Researcher: The target is a MarR-family DNA-binding transcriptional regulator from Marinilactibacillus.

Target sequence: MDPRGTIGFELRELSILLIRYIEKEKAINNLEDIQSLQAWTLGYLYKNQHKTIFQKDIEREFSIRKSTTSNLVKRMKKNGFIEEKKGTQSDKRLKQLVLTEKAIAQIQAFKPYVHRLEEKITENINPQEIEQFKETLAKIKANLSC

Starting binder: EDEDEEEVDEFMEFLIENDGDFDFDDEDGDFDIRSMLMAQLKLLAEMFLAFGDSDEIREAFKETMKAAAKAQ

Folding the sequences together gives this model.
């Protein structure tokens, strides 16, 4: 079997093409390149804005040590993405993490870009073909999940 | 298991200390397994950031992190 015709090879090639396209479009649109762990943490904080979130919650979310989490938080504070708030809780060591206005603006600028990416992927492809492709992908994922 | 959590923690510390992900633009176009998994982490984080509330993306990110931490 020619490996270039295999589904595995094609999936690898698509992943590379997608990554390259995304990075090029971010550069063209002057979107800030946010490190993956910071972007994830921003999404987590954004999802949970209605709650009080402490550093311990980040430790649990990533299942990582306090020192590693403290490093991440330090970097995000330096980049202007989060602030710490202190002092209204029974445990003075707890520091509430809050998104800055800069972070919220970055998240809001990023959302329409991600939606347009899906439009680019499906450009000039019949919607029925896309739907069938998604159904086939679901079957392949099921085969690989067992 | 417990070994997986330690490997993930060490890998995350590596990512934090290097102040960013790999630059995947304009390279030779060949990615090894670890580099591809790190690029997938970036994509998943960006999708999570944009959509904000997807348990599927969250679980995919965690699984990809574990895989990237083990790939050497």
């Amino acid at each position: 079997m020619d490996p270039r015709g295999t589904i595995g090879f094609e999936l690898r090639e698509l992943s590379i093409l997608l990554i390259r396209y995304i990075e090029k479009e971010k550069a063209i649109n002057n979107l800030e390149d946010i490190q993956s762990l910071q972007a994830w943490t921003l999404g987590y904080l954004y999802k949970n804005q209605h709650k009080t979130i402490f550093q311990k919650d980040i430790e649990r979310e990533f299942s990582i040590r306090k020192s590693t989490t403290s490093n991440l938080v330090k970097r995000m504070k330096k980049n202007g993405f989060i602030e710490e708030k202190k002092g209204t809780q029974s445990d003075k060591r707890l520091k509430q993490l809050v998104l800055t206005e800069k972070a919220i603006a970055q998240i809001q600028a990023f959302k329409p870009y991600v939606h347009r990416l899906e439009e680019k992927i499906t450009e000039n492809i019949n919607p029925q073909e896309i739907e069938q492709f998604k159904e086939t992908l679901a079957k392949i994922k099921a085969n690989l999940s067992c | 298991e417990d070994e997986d959590e330690e490997e993930v923690d060490e890998f995350m510390e590596f990512l934090i200390e290097n102040d960013g992900d790999f630059d995947f633009d304009d390279e030779d176009g060949d990615f090894d397994i670890r580099s591809m998994l790190m690029a997938q982490l970036k994509l998943l984080a960006e999708m999570f950031l944009a959509f904000g509330d997807s348990d599927e993306i969250r679980e995919a990110f965690k699984e990809t992190m574990k895989a990237a931490a083990k790939a050497q």

Modeller: All structures and effects on binding here come from computation, not from experiment.

Researcher: What does E27L/L41M do to the binder?

Modeller: It ranks about the same, so the starting design remains the baseline. In the binder's loop, E27 only grazes target R20, whereas leucine packs against target I16 and makes a backbone hydrogen bond to R12. Position 41 in helix 2 stays marginal. Losses elsewhere, including the salt bridge from binder D19 to target R75, may offset the gains.

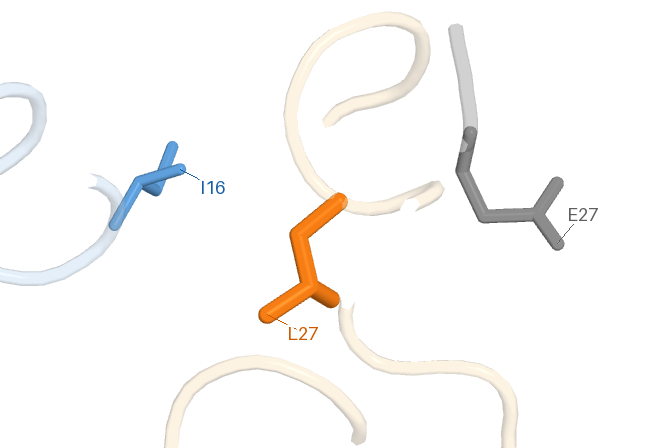
E27L near target I16, with the old side chain in gray, the new one in orange and target residues in blue. Dashes in these pictures mark polar contacts in a single prediction; the text goes by what most predictions agree on, which may be fewer bonds.

Researcher: And G20H/G29Q?

Modeller: The ranking is essentially unchanged. Histidine in helix 1 only brushes target Q35, as glycine does, and the loop glutamine finds no steady partner. Neither added side chain engages the target much.

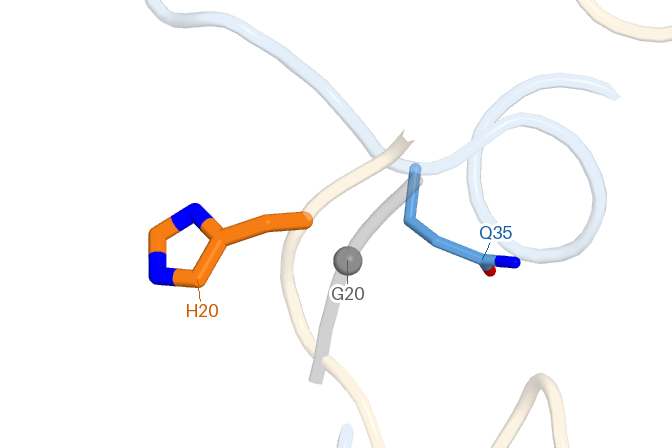
G20H beside target Q35.

Researcher: How does D19E/E46I/L49M fare?

Modeller: It ranks higher and becomes the baseline. In helix 1, D19 gives up its salt bridge to target R75, while the longer glutamate packs against Q35 and S36 and hydrogen-bonds to S36, including its backbone. In helix 2, isoleucine at 46 keeps the contact with target F110, shedding both a salt bridge to K26 and an uncomfortable closeness to the like-charged E23. Methionine at 49 retains leucine's contacts with target L42, I107 and F110 and also reaches I34, A39 and G43. A flexible chain plausibly fills this hydrophobic pocket better, though the three mutations share the credit.

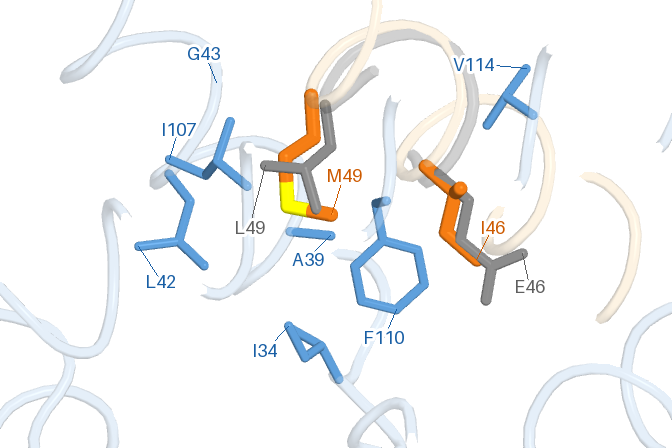
L49M and E46I among target I34, A39, L42, G43, I107, F110 and V114.

Researcher: What about I16F/L43I?

Modeller: This mutant is expected to be a weaker binder. Binder I16, in helix 1, lies against target L37, N71, L72 and R75. Phenylalanine keeps these and adds T68 and a backbone hydrogen bond to Q35. In helix 2, isoleucine at 43 turns glancing contacts into packing on target L18, I19 and I22. Binder A45 loses target W40, so the new shapes may disturb the fit nearby, but the added contacts do not explain the drop.

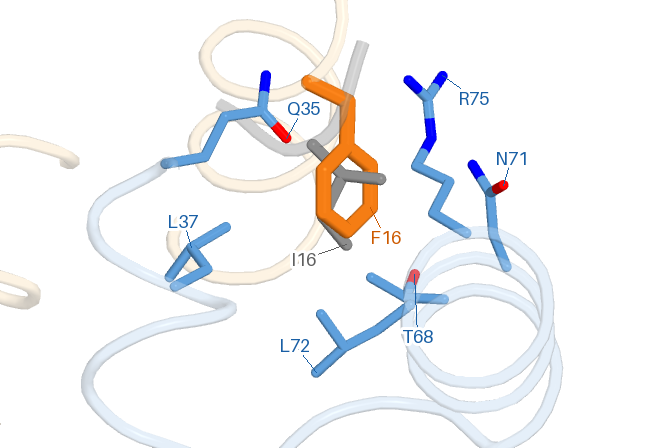
I16F with target Q35, L37, T68, N71, L72 and R75.

Researcher: What happens with M12L/L44M?

Modeller: It ranks lower. Binder M12 in helix 1 packs against target L37, F62 and I64, and the shorter, branched leucine no longer reaches F62. Position 44 in helix 2 loses its faint contact with target W40, and several contacts from the binder's loop disappear. Lost reach at 12 is a reasonable suspect.

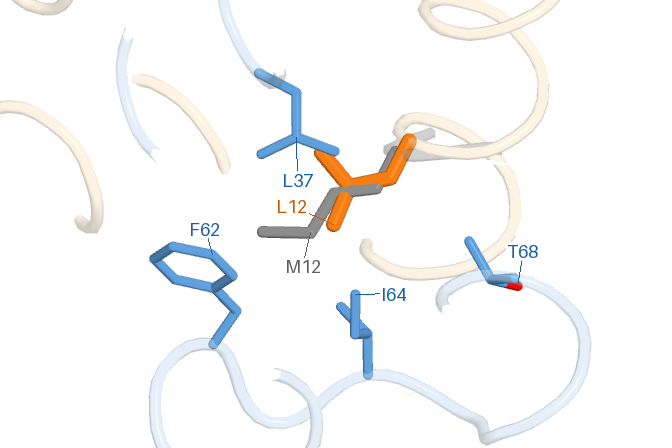
M12L near target L37, F62, I64 and T68.

Researcher: And D9E/A45S/R58Y?

Modeller: The prediction is weaker binding. Glutamate at 9, in helix 1, keeps the hydrogen bonds to target T68 and the R65 backbone but loses the R65 salt bridge. Serine at 45, in helix 2, retains only target S36, where alanine also packs on A39 and W40. Tyrosine at 58, in helix 3, still meets target W40 but replaces the salt bridge to E61 with a hydrogen bond. Any of these could contribute.

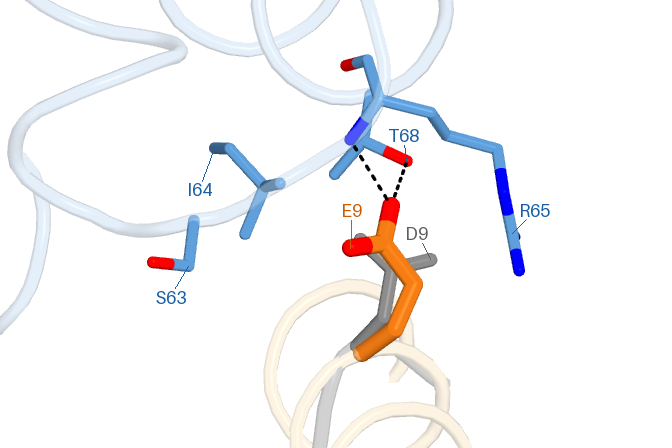
D9E beside target S63, I64, R65 and T68.

Researcher: Where does E19Q/F24Y/Q40M land?

Modeller: Far lower than the baseline. Glutamine at 19 loses glutamate's hydrogen bonds to target S36 and only skims Q35, Q38 and N79. The loop's residue 24 shifts from target E23 to I16, and residue 40 in helix 2 stays barely in reach of S15. Target S36 lies at the start of a helix, where exposed backbone amides often welcome a carboxylate, so I suspect the loss of that charge most.

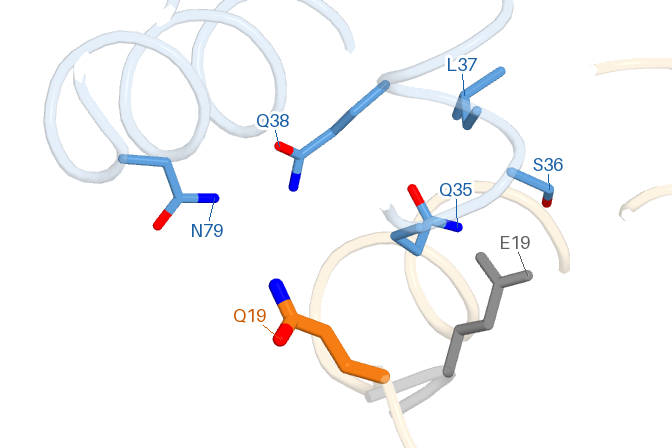
E19Q near target Q35, S36, L37, Q38 and N79.

Researcher: What comes of M12L/D25E/M49L?

Modeller: It is expected to bind more weakly. Leucine at 12 again misses target F62, and leucine at 49 lets go of I34, G43 and I107. The loop's E25 gains a salt bridge to target R20, but the mutant still falls short. That fits a preference for methionine's reach, without separating the two positions.

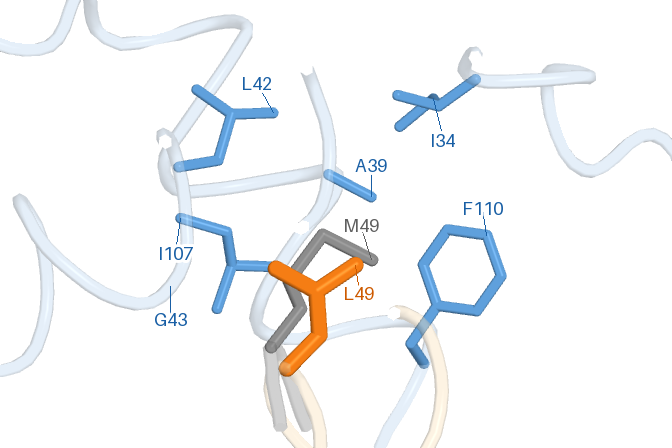
M49L with target I34, A39, L42, G43, I107 and F110.

Researcher: How about E27P/I46T/F48Y?

Modeller: It ranks level with the baseline, which stays as it is. Proline in the loop loses a backbone hydrogen bond to target R20. Threonine at 46 still touches F110, and tyrosine at 48, in helix 2, lies on target W40, G43 and Y44 just as phenylalanine does. Both replacements keep roughly the old shape, which may be why they are tolerated.

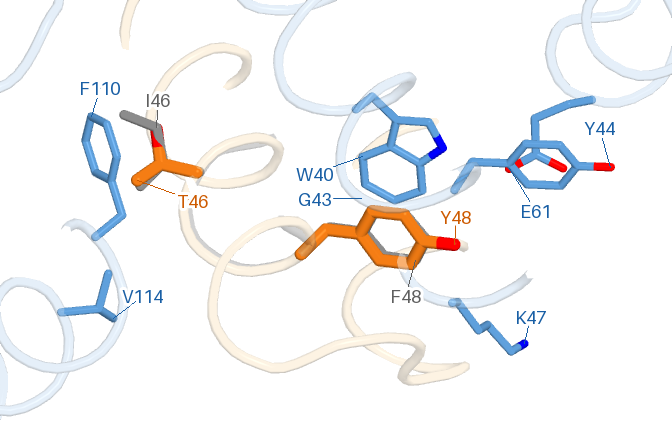
F48Y and I46T with target W40, G43, Y44, K47, E61, F110 and V114.

Researcher: And E13Q/L15R/F48Y?

Modeller: Here the expectation is a much weaker binder. Tyrosine at 48 keeps its contacts, as in the previous mutant, which points toward the helix 1 mutations. Glutamine at 13 keeps its hydrogen bond to target T68 and adds one to N71. Arginine at 15, however, abandons leucine's packing on target L37, and binder E19 loses its hold on Q35 and S36. A long, charged side chain probably suits this hydrophobic spot poorly and may unsettle its neighbour.

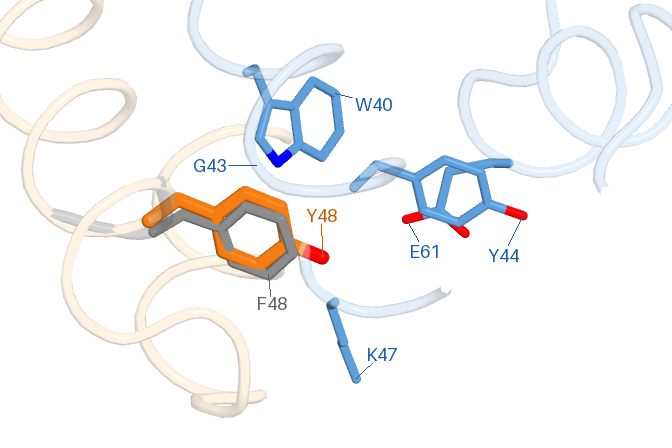
F48Y near target W40, G43, Y44, K47 and E61.

Researcher: What does I16F/D26G/L43I give?

Modeller: A far lower ranking. Phenylalanine at 16 again adds target T68, now with a backbone hydrogen bond to R75, and isoleucine at 43 packs on L18, I19 and I22. The pair alone ranks lower, so D26G appears to deepen the loss. Glycine gains a backbone hydrogen bond to target R20, where aspartate hardly touches, but binder D25 and E27 lose contacts. Extra loop flexibility is a possible cause that the contacts cannot establish.

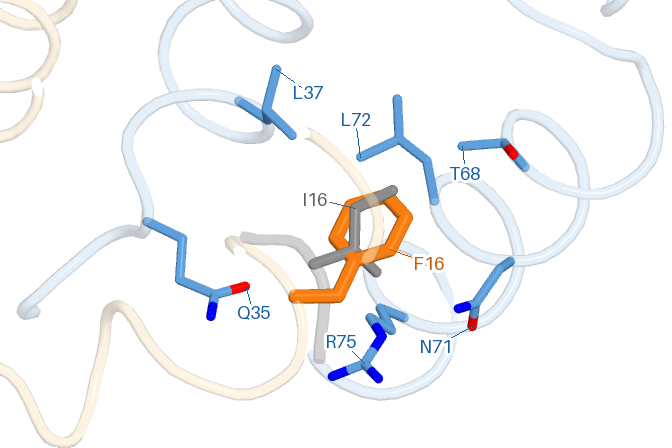
I16F among target Q35, L37, T68, N71, L72 and R75.

Researcher: What about L41Y/I46T?

Modeller: It is expected to be a far weaker binder. Threonine at 46 keeps target F110 and is tolerated in an earlier mutant, so suspicion falls on position 41. Tyrosine there presses on target S36, which leucine only grazes, while the binder's loop loses contacts with E23 and R20. Since the earlier mutant with methionine at 41 holds its rank, the bulky, rigid ring may be the difficulty.

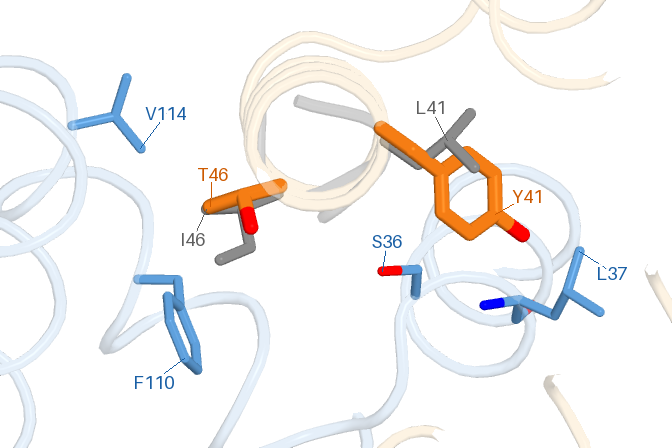
I46T and L41Y with target S36, L37, F110 and V114.

Researcher: How does E17N/F48V compare?

Modeller: It ranks lower. Asparagine at 17, in helix 1, keeps the hydrogen bond to target N71 but trades the R75 salt bridge for a hydrogen bond. Valine at 48 only skims target A39, W40 and G43, and loses Y44. Phenylalanine and tyrosine both cover that surface, so the missing ring is a likely contributor.

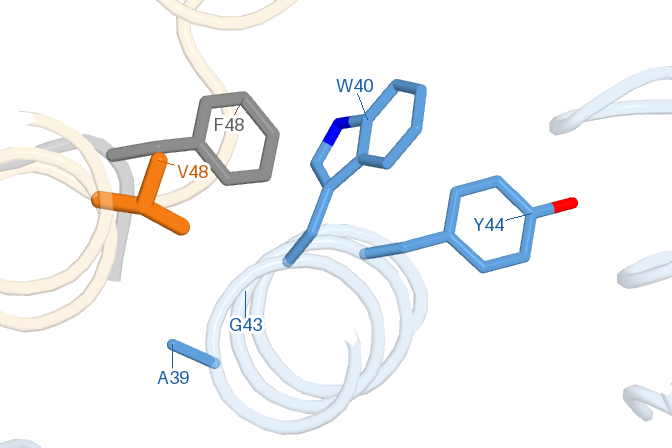
F48V beside target A39, W40, G43 and Y44.

Researcher: And F31Y/F51Y?

Modeller: This mutant is expected to be a stronger binder and becomes the baseline. In the loop, tyrosine at 31 keeps target I16, gives up I19 and gains a backbone hydrogen bond to R12. In helix 2, tyrosine at 51 packs on target V114 as phenylalanine does. Elsewhere, binder E13 gains a hydrogen bond to target N71, and binder L43 packs on L18. No contact is clearly due to either new hydroxyl, so the source of the gain is uncertain.

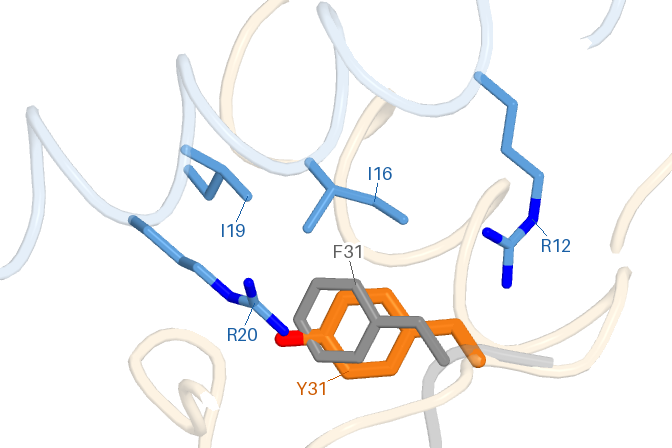
F31Y near target R12, I16, I19 and R20.

Researcher: What happens with D30N/A45G/R58K?

Modeller: It ranks below the new baseline. The loop's residue 30 loses a faint contact with target R12. Lysine at 58 preserves arginine's packing on target W40 and salt bridge to E61, and avoids its closeness to K47. Glycine at 45 gives up alanine's packing on S36 and W40, and binder M49 loses target G43 and I107. Glycine removes a methyl group and tends to loosen helices, making it the likeliest cause.

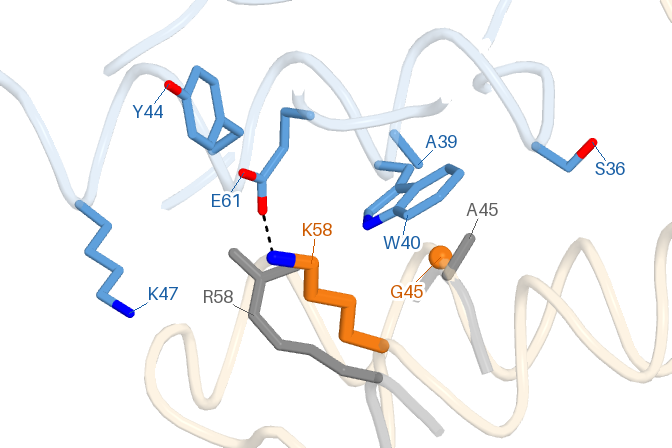
R58K and A45G with target S36, A39, W40, Y44, K47 and E61.

Researcher: And Y31F/A45G/R58K?

Modeller: Weaker binding is predicted here too. Phenylalanine at 31 keeps tyrosine's contacts with target R12 and I16, and lysine again holds W40 and E61. Glycine again leaves S36 and W40 barely covered. The repeated drop implicates A45G/R58K, and the contacts point more to position 45, where serine also loses W40. Every replacement of A45 comes with a change at 58, though, so the two cannot be separated.

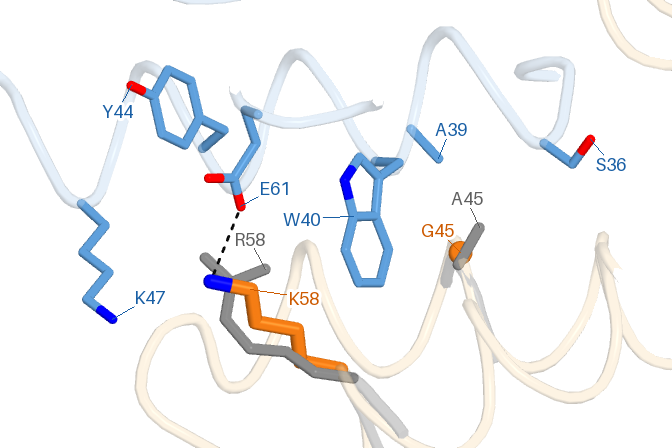
R58K and A45G near target S36, A39, W40, Y44, K47 and E61.

Researcher: What does M36L/A50R do?

Modeller: It ranks lower. In helix 2, residue 36 moves from target R12 to I16. Arginine at 50 touches target K111 and V114, as alanine does, but brings a positive charge near that lysine without gaining a salt bridge. Binder M49 loses target I34, and binder D9 loses I64. Crowding or repulsion is possible, but the contacts give no clear answer.

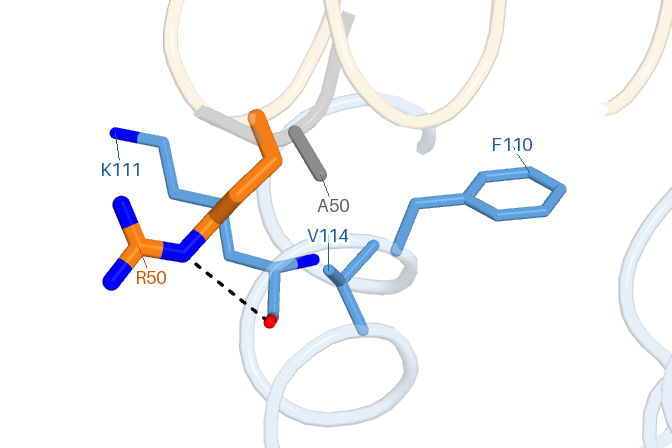
A50R beside target F110, K111 and V114.

Researcher: How does D9E/E17D/Y31F fare?

Modeller: It ranks about the same, and the baseline stays. Glutamate at 9 keeps the hydrogen bonds to target R65 and T68, and this time the R65 salt bridge too. Aspartate at 17 holds N71 and gains a salt bridge to R75. Phenylalanine at 31 keeps target I16 but loses the backbone bond to R12. Either acid seems workable at 9 and 17, and tyrosine at 31 looks dispensable in this combination.

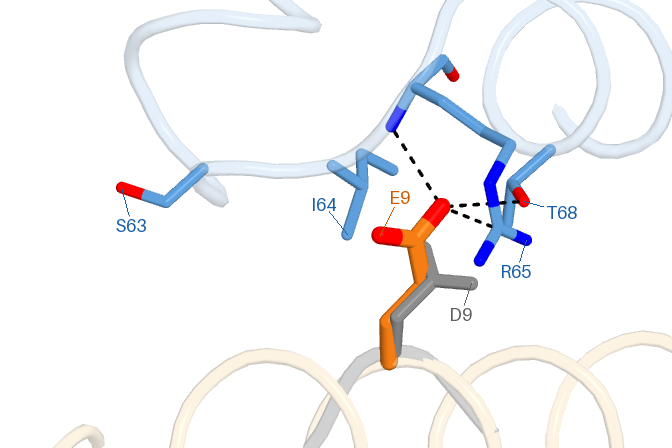
D9E with target S63, I64, R65 and T68.

Researcher: Which design is best overall?

Modeller: The one carrying D19E/F31Y/E46I/L49M/F51Y. It ranks far higher than the start, and its interface is predicted with confidence.

Final binder: EDEDEEEVDEFMEFLIENEGDFDFDDEDGDYDIRSMLMAQLKLLAIMFMAYGDSDEIREAFKETMKAAAKAQ

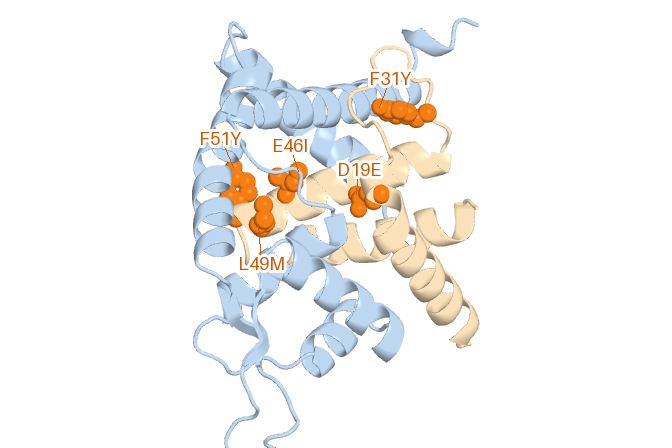
The final complex, with the target in pale blue, the binder in pale orange and side chains that differ from the start as orange spheres.

Researcher: What does this target want from a binder?

Modeller: The predictions favor hydrophobic packing flanked by acidic anchors, though most positions are judged from combined mutations. In binder helix 1, M12, L15 and I16 gather around target L37, with methionine reaching F62. An acid at 9 meets target R65 and T68, and glutamate at 19 holds S36.

In binder helix 2, the predictions favor alanine at 45 and an aromatic ring at 48 against target W40, which I57, R58 and F61 of binder helix 3 also cover. They favor methionine at 49 for the pocket lined by target I34, L42, I107 and F110, with isoleucine or threonine at 46 beside it. The best design also has tyrosines at 31 and 51, against target I16 and V114.

They argue against shortening the methionines at 12 and 49, removing the charge at 19 or the ring at 48, placing arginine at 15 or 50, putting glycine at 26 or 45, and adding rings at 16 or 41. Against this target, extra contacts alone often bring no gain in predicted binding.